Student: An arginine on one of the target's helices sits between aspartates from our antibody's light chain. The target is an HTH arsR-type domain-containing protein from Actinomycetes, possibly just one domain of it, and the binder is an Fv.

Target: MGDVFKALADPTRRTILDELADRNGQTLFEICARLTTKHGLGSSRQAISQHLAVLEEAGLIETRRDGRYKFHYLDTAPLEPILERWLTKGRRDEDQPGERAR

Starting design: VH: QITLKESGPTLVKPTQTLTLTCTFSGFSLSFDRALVSWIRQPPGKALEWLASIIDKRLNLYNPSLKSRLTVTKDTSKNQVVLTMTNMDPVDTATYYCARFGDDLNDYWGQGTLVTVSS VL: DIQMTQSPSSLSTSVGDRVTITCRASQDIDDDLAWYQQKPGKAPKLLIYDASKLQSGVASRFSGSGSGTDFTFTISSLQPEDVATYFCQQSSMFPWTFGQGTKLEIK

Predicted complex (target, then binder):
């Protein structure tokens, strides 16, 4: 399993995840087109494909082939430990300090 | 069987606007995720990519021609439309529409020759 | 823009001969290269994609190789129906660009 923190460190990879959150299930060309037109990123198809491989190794995307297309889907499951570790426990402690102090 | 057919004028005068229509049969543009592209070929010269469209908000243009080009998709008619303004004799070419998937499996129309002359 | 340069511009050879055509990209395009066949008055037909992968329904005598900037297209044994113009296309970056083509004829 790849390192989620290293996968998230790259701004292009974060932009890819943002685009998948906006519209889940995209082909490589759809992702490239969105990065070019919306974000002004002129990365090559192979560079984007490599970013997608890094994200997939980290579990942040899942792929499915349907005929001649490979679709990429956002998968936030690897982020749940981060949320539980720092966001959920932090908010519970603030919201209900007496209960959580036990 | 997927087929593509270009239609539009074959003769255009300089400065006029060209409108070409690509009509698809054998699948629905409403659900397709491929790039639909317009590509032209001047007589005896290399192919030149003009524009591509995936959906109504996701289109790309050749930067050298961007100010002159518009591509739109009409899913109710199963058509993709190219508009090119301010035509010039150097724009004389065969214009193709093509459908490209991720692995570049392609379907091409037969092309339509557009001659620009006064 | 990525310039694609083909060599040779034309080629005349005999049935059964091995044909080799080269394509050079002005910058690294990894394996994002396709080869097309175009007969007079017809639309291009995709033969090879990703530099070396044979398109479905295409004869096995056609092949491609290379990566980066230098690519080769090969017909292992020329057939009469292979008379056409052949050209490469890069799909690494927009705008997509095409080689100028190689006109193949039989002696």
């Amino acid at each position: 399993m790849g390192d989620v923190f290293k996968a998230l460190a790259d701004p292009t990879r974060r932009t890819i995840l943002d685009e998948l959150a906006d519209r889940n299930g995209q082909t490589l060309f759809e992702i490239c087109a969105r990065l070019t037109t919306k974000h002004g990123l002129g990365s090559s198809r192979q560079a984007i494909s490599q970013h997608l491989a890094v994200l997939e190794e980290a579990g942040l995307i899942e792929t499915r082939r349907d005929g001649r297309y490979k679709f990429h889907y956002l998968d936030t499951a690897p982020l749940e430990p981060i949320l539980e570790r720092w966001l959920t426990k932090g908010r519970r402690d603030e919201d209900q300090p007496g209960e959580r102090a036990r | 069987q997927i087929t593509l057919k270009e239609s539009g004028p074959t003769l255009v005068k300089p400065t006029q606007t060209l409108t070409l229509t690509c009509t698809f049969s054998g699948f629905s543009l409403s659900f397709d995720r491929a790039l639909v592209s317009w590509i032209r070929q001047p007589p005896g010269k290399a192919l030149e990519w003009l524009a591509s469209i995936i959906d109504k908000r996701l289109n790309l243009y050749n930067p050298s021609l961007k100010s002159r080009l518009t591509v739109t998709k009409d899913t109710s008619k199963n058509q993709v439309v190219l508009t090119m303004t301010n035509m010039d004799p150097v724009d004389t070419a065969t214009y193709y529409c093509a459908r490209f998937g991720d692995d570049l499996n392609d379907y091409w129309g037969q092309g339509t020759l557009v001659t620009v002359s006064s | 823009d990525i310039q694609m340069t083909q060599s040779p511009s034309s080629l005349s050879t005999s049935v059964g001969d091995r044909v080799t055509i080269t394509c050079r990209a002005s910058q690294d395009i990894d394996d994002d290269l396709a080869w097309y066949q175009q007969k007079p008055g017809k639309a291009p037909k995709l033969l090879i994609y990703d530099a070396s992968k044979l398109q479905s329904g295409v004869a096995s005598r056609f092949s491609g190789s290379g990566s980066g900037t230098d690519f080769t297209f090969t017909i292992s044994s020329l057939q009469p129906e292979d008379v056409a113009t052949y050209f490469c296309q890069q799909s690494s970056m927009f705008p997509w660009t095409f080689g100028q083509g190689t006109k193949l004829e039989i002696k």

What surrounds that arginine?

Tutor: That is target R45, salt-bridged to light-chain D32 and D50. The heavy chain covers target F29, E30 and A33 on a helix, Y69 to F71 on a strand, and R23 in a loop. Numbering runs sequentially along each chain, without an antibody scheme. Every structure and binding effect we discuss is computed, not measured. Each mutant is compared with the baseline, the best design so far.

Student: What does light-chain M93S do?

Tutor: It ranks worse. The methionine in CDR-L3 rests against target S44, whereas serine only grazes target G42 and S44. The shorter side chain probably leaves this loop less well covered.

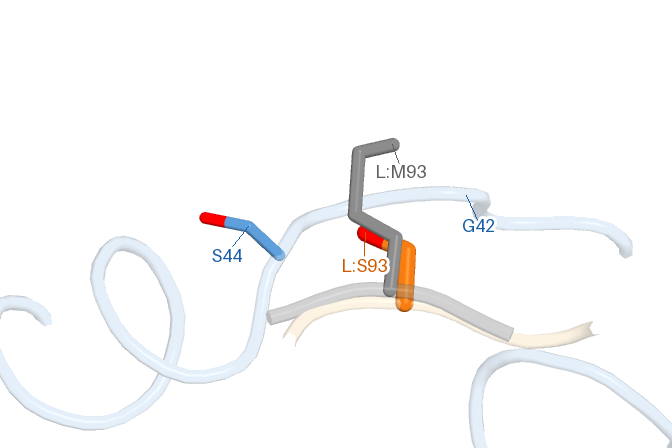
Light-chain M93S beside target G42 and S44, with the old side chain gray, the new one orange and target residues blue. In every panel, a dashed line is a polar contact in that particular model; the discussion ignores those that don't recur across predictions.

Student: And heavy-chain R33N with light-chain W96K?

Tutor: The calculation strongly disfavors the pair. In the baseline, heavy-chain R33 forms a salt bridge with target E30, hydrogen-bonds to the backbone of target G25 and lies against target F71, while light-chain W96 covers target F29. The mutant has no reliable pose, so we cannot say which change matters more.

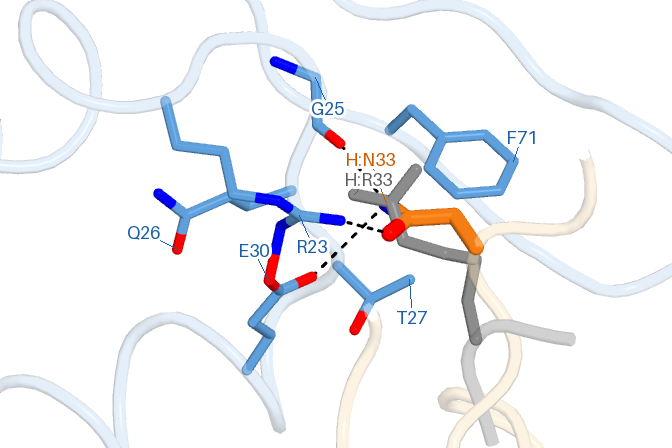
Heavy-chain R33N with target R23, G25, E30 and F71.

Student: What about heavy-chain R33F and I54L together?

Tutor: They rank worse. Phenylalanine meets the rings of target Y69 and F71 but gives up arginine's polar bonds. Leucine touches target E30, as isoleucine does. Heavy-chain D102 also loses its hydrogen bond to the backbone of target K70.

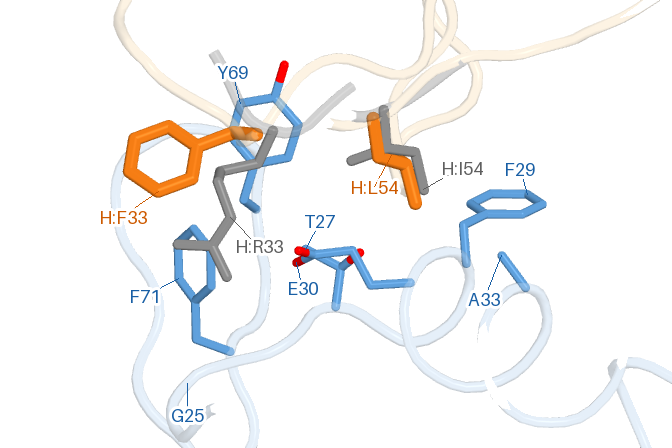
Heavy-chain R33F and I54L with target E30, Y69 and F71.

Student: And heavy-chain I54L alone?

Tutor: That is disfavored too. Contact with target E30 remains, but heavy-chain D102 again loses its bond to target K70, and heavy-chain L104 leaves target F29. Moving the side chain's branch point may shift the fit of CDR-H3, so we cannot blame the previous result on phenylalanine alone.

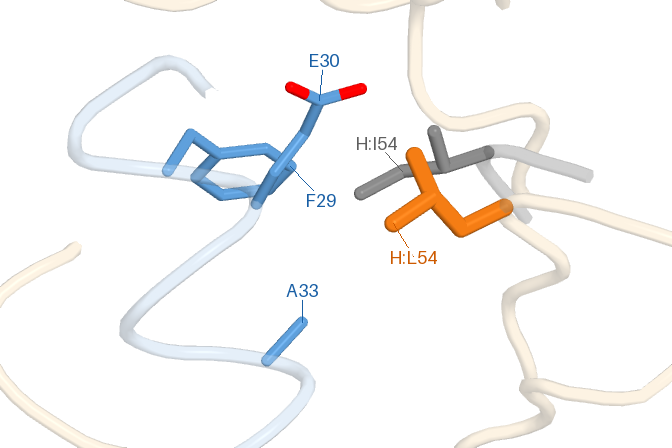
Heavy-chain I54L near target F29, E30 and A33.

Student: How does heavy-chain D102A fare?

Tutor: It ranks far worse. This CDR-H3 aspartate sits against target T27 and bonds to the backbone of target K70. Alanine's side chain cannot accept a hydrogen bond, which may remove an anchor, though the mutant's placement is too uncertain to confirm that.

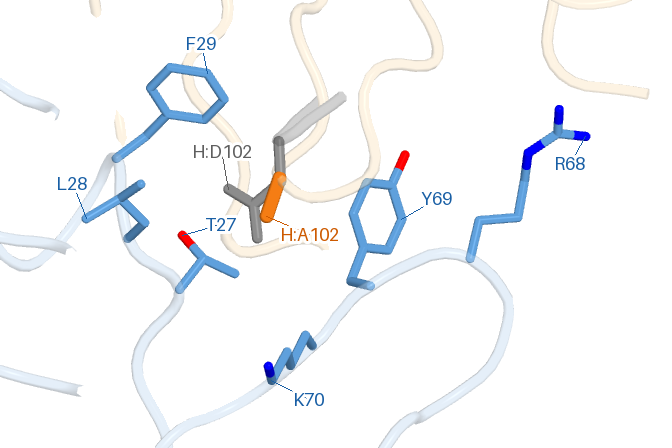
Heavy-chain D102A with target T27, Y69 and K70.

Student: Suppose we combine heavy-chain L58Y and R99Y?

Tutor: The combination is heavily disfavored. The baseline leucine lies on target A33 and R34, and the arginine hydrogen-bonds to target Y69 despite the like charge of target R68 nearby. Bulky rings may fit poorly, but there is no trustworthy pose to inspect.

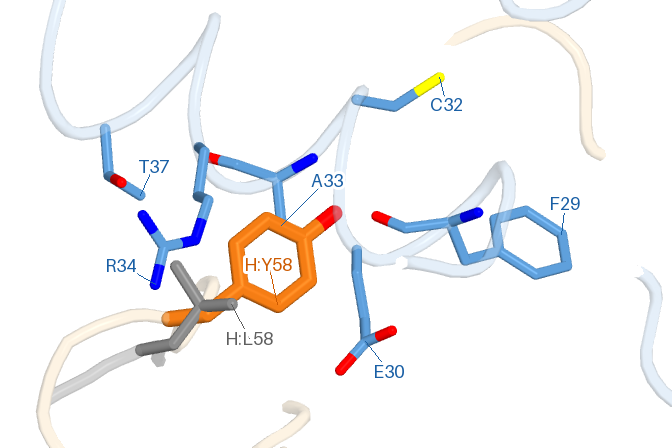
Heavy-chain L58Y, with the mutant laid onto the baseline pose, near target A33, R34 and T37.

Student: And heavy-chain L58Y with D102Y?

Tutor: This one ranks worse. Heavy-chain Y58 contacts target K38 in place of A33 and R34, and heavy-chain Y102 contacts target R45 in place of T27 and K70. Heavy-chain D55 gains a salt bridge to target R34, but the rearranged interface apparently does not repay the losses.

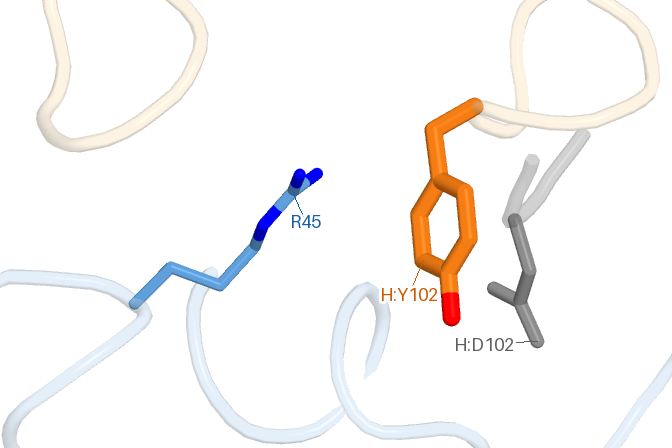
Heavy-chain D102Y beside target R45, with the old binder laid onto the new pose.

Student: What happens with heavy-chain L58K?

Tutor: The calculation disfavors it strongly. Leucine's packing on target A33 and R34 gives way to no dependable pose at all. A plausible reading is that a positive charge suits this spot poorly, with a target arginine so close.

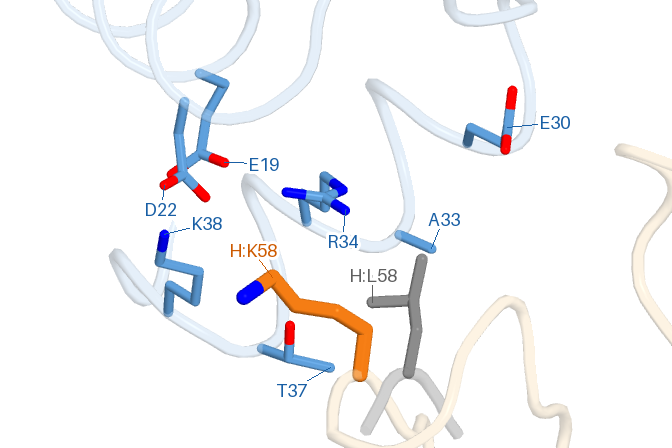
Heavy-chain L58K with target A33, R34, T37 and K38.

Student: How about heavy-chain N59R plus light-chain D30H?

Tutor: They rank about level with the baseline, which stays. Old and new residues alike only brush target T37 at the heavy-chain position and lean on target Q46 at the light-chain one. Light-chain D50 loses its bridge to target R45 and heavy-chain D102 its bond to target K70, while heavy-chain D103 gains contact with target R68. These changes may offset one another.

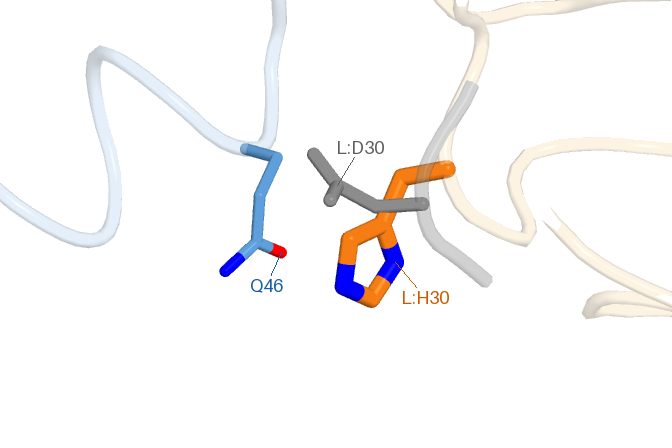
Light-chain D30H beside target Q46.

Student: What of heavy-chain R33H with light-chain D50G?

Tutor: That ranks far better, and both mutations enter the baseline. Arginine at heavy-chain 33 puts a positive charge near target R23. Histidine, smaller and usually neutral, hydrogen-bonds to both target R23 and E30 and still touches target F71. Nearby, heavy-chain F31 settles onto target Y69 and F71, and heavy-chain D32 forms a salt bridge with target R23.

Glycine gives up the bridge to target R45, and some contacts disappear elsewhere, including that of heavy-chain L35 with target F29. Less repulsion and a closer fit of CDR-H1 could explain the gain, but neither mutation is tested alone.

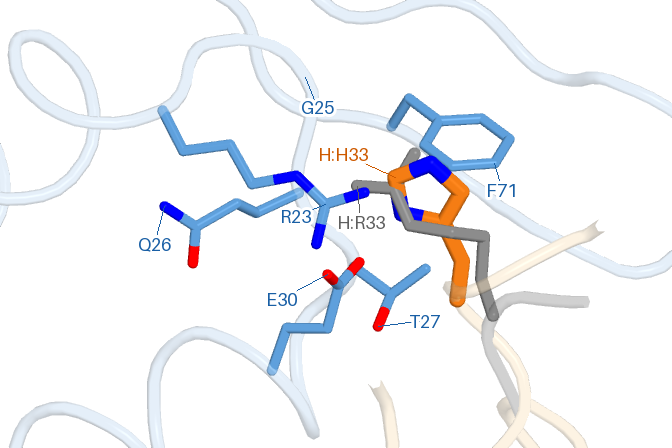
Heavy-chain R33H among target R23, G25, E30 and F71.

Student: From that baseline, what does heavy-chain D55E do?

Tutor: The ranking hardly moves, so aspartate stays. Glutamate keeps the salt bridge to target R23 and reaches target R34 as well, while remaining near the like-charged target E30. The added bridge brings no clear predicted benefit.

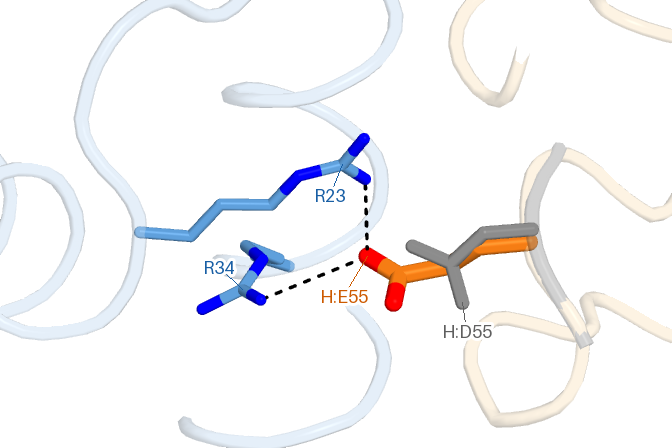
Heavy-chain D55E with target R23 and R34.

Student: And heavy-chain H33R with D102E?

Tutor: They rank far worse. Arginine bridges to target E30 but again sits close to target R23, and heavy-chain F31 leaves target Y69 and F71. The longer glutamate bonds to the backbone of target L28, abandoning aspartate's contacts with target R45, Y69 and K70. Either mutation could contribute.

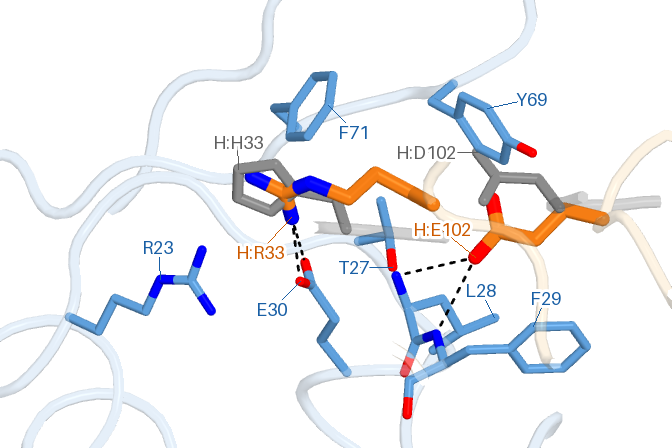
Heavy-chain H33R and D102E with target R23, L28, E30, Y69 and F71.

Student: What if heavy-chain H33R comes with heavy-chain F31L?

Tutor: That is also strongly disfavored. Leucine finds no lasting contact where phenylalanine lies against target Y69 and F71, and arginine brings its charge back beside target R23. Heavy-chain D32 loses its bridge to target R23, and light-chain S91 its hydrogen bonds to target R45.

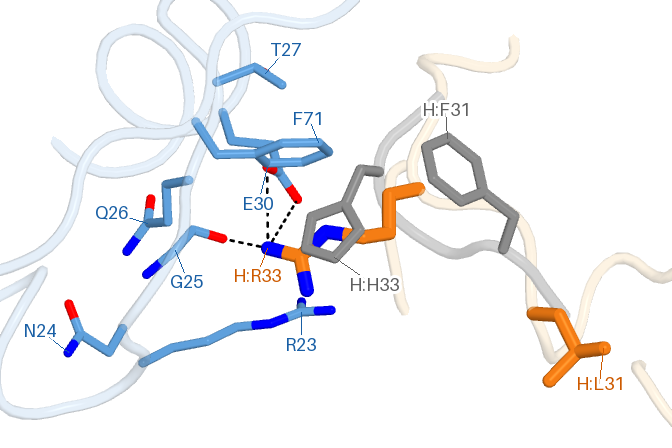
Heavy-chain H33R and F31L near target R23, G25, E30 and F71.

Student: And heavy-chain H33R with L58Q?

Tutor: Again, it ranks far worse. Glutamine trades packing on target A33 and R34 for a hydrogen bond to target T37. Heavy-chain F31 loses its aromatic partners, and heavy-chain D32 its salt bridge. Every mutant restoring heavy-chain R33 falls sharply while keeping light-chain G50, which suggests that histidine matters, although each carries a second mutation.

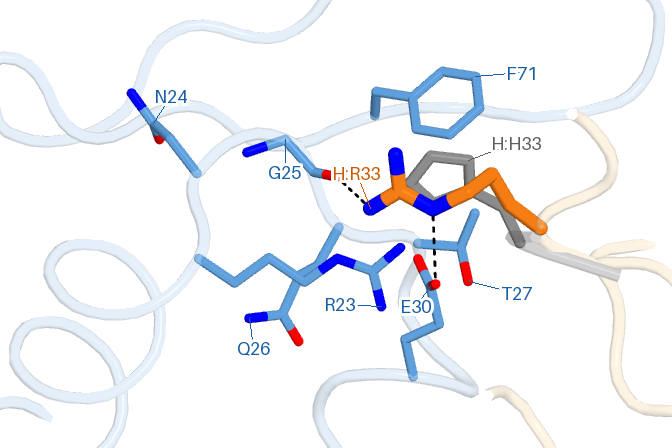
Heavy-chain H33R with target R23, G25, E30 and F71.

Student: How does light-chain S91Y compare?

Tutor: The calculation favors it, and it joins the baseline. Serine's hydrogen bonds to target R45 give way to tyrosine packing against that arginine. An aromatic ring offers a broad surface for a flat, positive group, which may explain the gain. Heavy-chain D102 also picks up contact with target T27, and heavy-chain N105 with target R68.

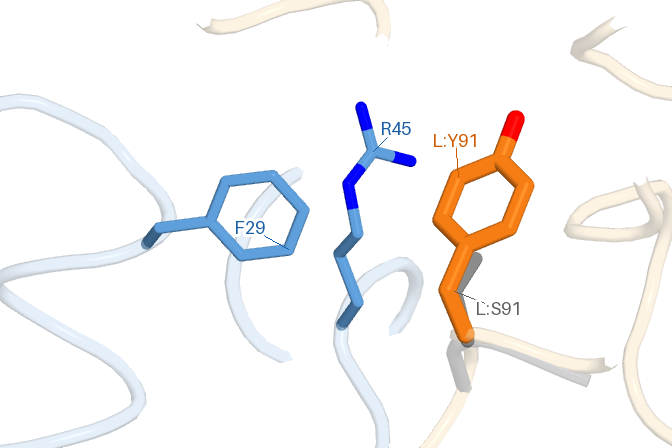
Light-chain S91Y with target F29 and R45.

Student: And its neighbor, light-chain S92Y?

Tutor: It ranks worse. The backbone hydrogen bond to target R45 survives, and tyrosine adds a hydrogen bond to target S44 and packing against target S44 and Q46. Light-chain M93 loses touch with target G42, but the contacts do not clearly explain the decline.

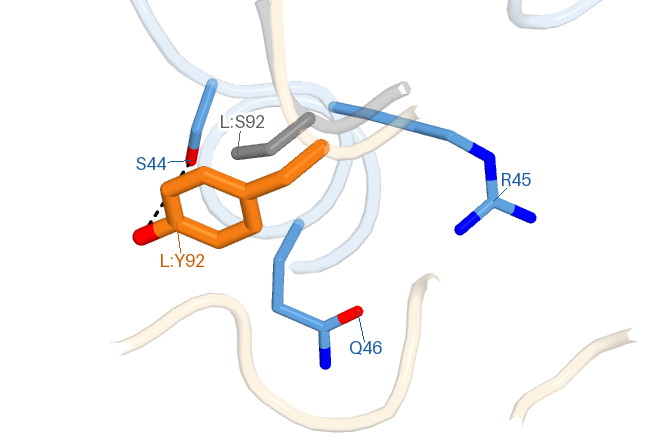
Light-chain S92Y beside target S44, R45 and Q46.

Student: What about heavy-chain L58I with light-chain D32H?

Tutor: The pair is disfavored. Isoleucine still lies on target A33 and R34. Histidine stays against target R45 and Q46 but lacks aspartate's salt bridge to the former and hydrogen bond to the latter. Heavy-chain D102 also switches its hydrogen bond from the backbone of target K70 to that of F29. The lost polar bonds are a plausible cause, though isoleucine may share the cost.

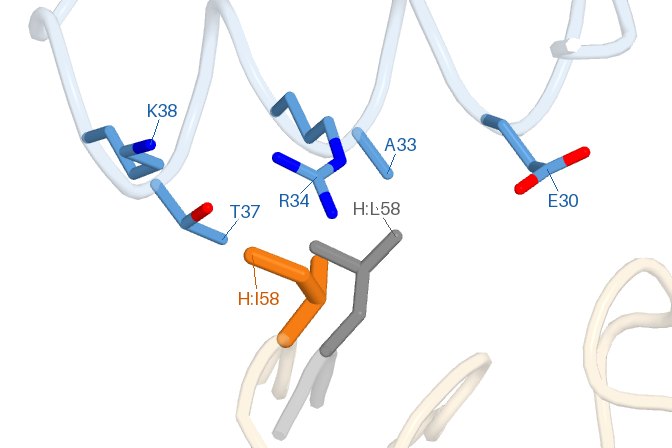
Heavy-chain L58I with target A33, R34 and T37.

Student: Which design comes out best overall?

Tutor: The one carrying heavy-chain R33H with light-chain D50G and S91Y. It ranks far better than the start, and its interface is predicted with confidence.

Final design: VH: QITLKESGPTLVKPTQTLTLTCTFSGFSLSFDHALVSWIRQPPGKALEWLASIIDKRLNLYNPSLKSRLTVTKDTSKNQVVLTMTNMDPVDTATYYCARFGDDLNDYWGQGTLVTVSS VL: DIQMTQSPSSLSTSVGDRVTITCRASQDIDDDLAWYQQKPGKAPKLLIYGASKLQSGVASRFSGSGSGTDFTFTISSLQPEDVATYFCQQYSMFPWTFGQGTKLEIK

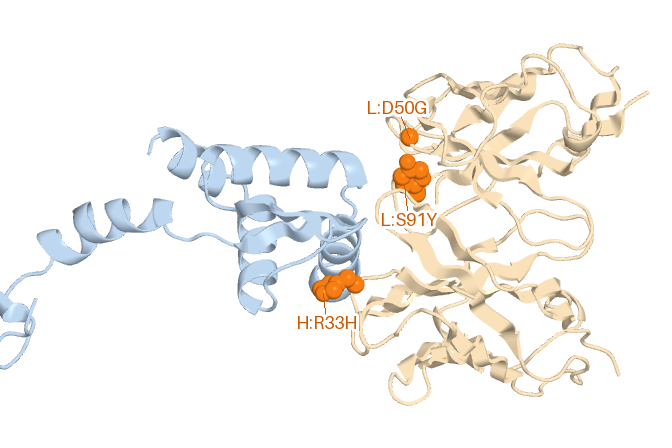
The final complex, with the target pale blue, the binder pale orange and side chains that differ from the start as orange spheres.

Student: So what does this target want from a binder?

Tutor: Around target R23 and E30, the predictions favor a compact hydrogen-bonding histidine at heavy-chain 33, with acidic heavy-chain D32 and D55 facing the arginine and aromatic heavy-chain F31 on target Y69 and F71. They favor a short acid at heavy-chain 102 to meet the target strand's backbone. Along the helix holding target E30 and A33, they prefer hydrophobic heavy-chain I54 and L58, while heavy-chain L104 and light-chain W96 cover target F29.

At target R45, the favored design combines a ring at light-chain 91 with an acid at light-chain 32, and does without the acid at light-chain 50. Beside these, it keeps a small serine at light-chain 92 and a longer methionine at 93.

The predictions argue against lysine at heavy-chain 58, leucine at heavy-chain 54, alanine at heavy-chain 102, tyrosine at light-chain 92 and serine at light-chain 93. On the evidence of paired mutations, they also argue against putting arginine back at heavy-chain 33, next to target R23.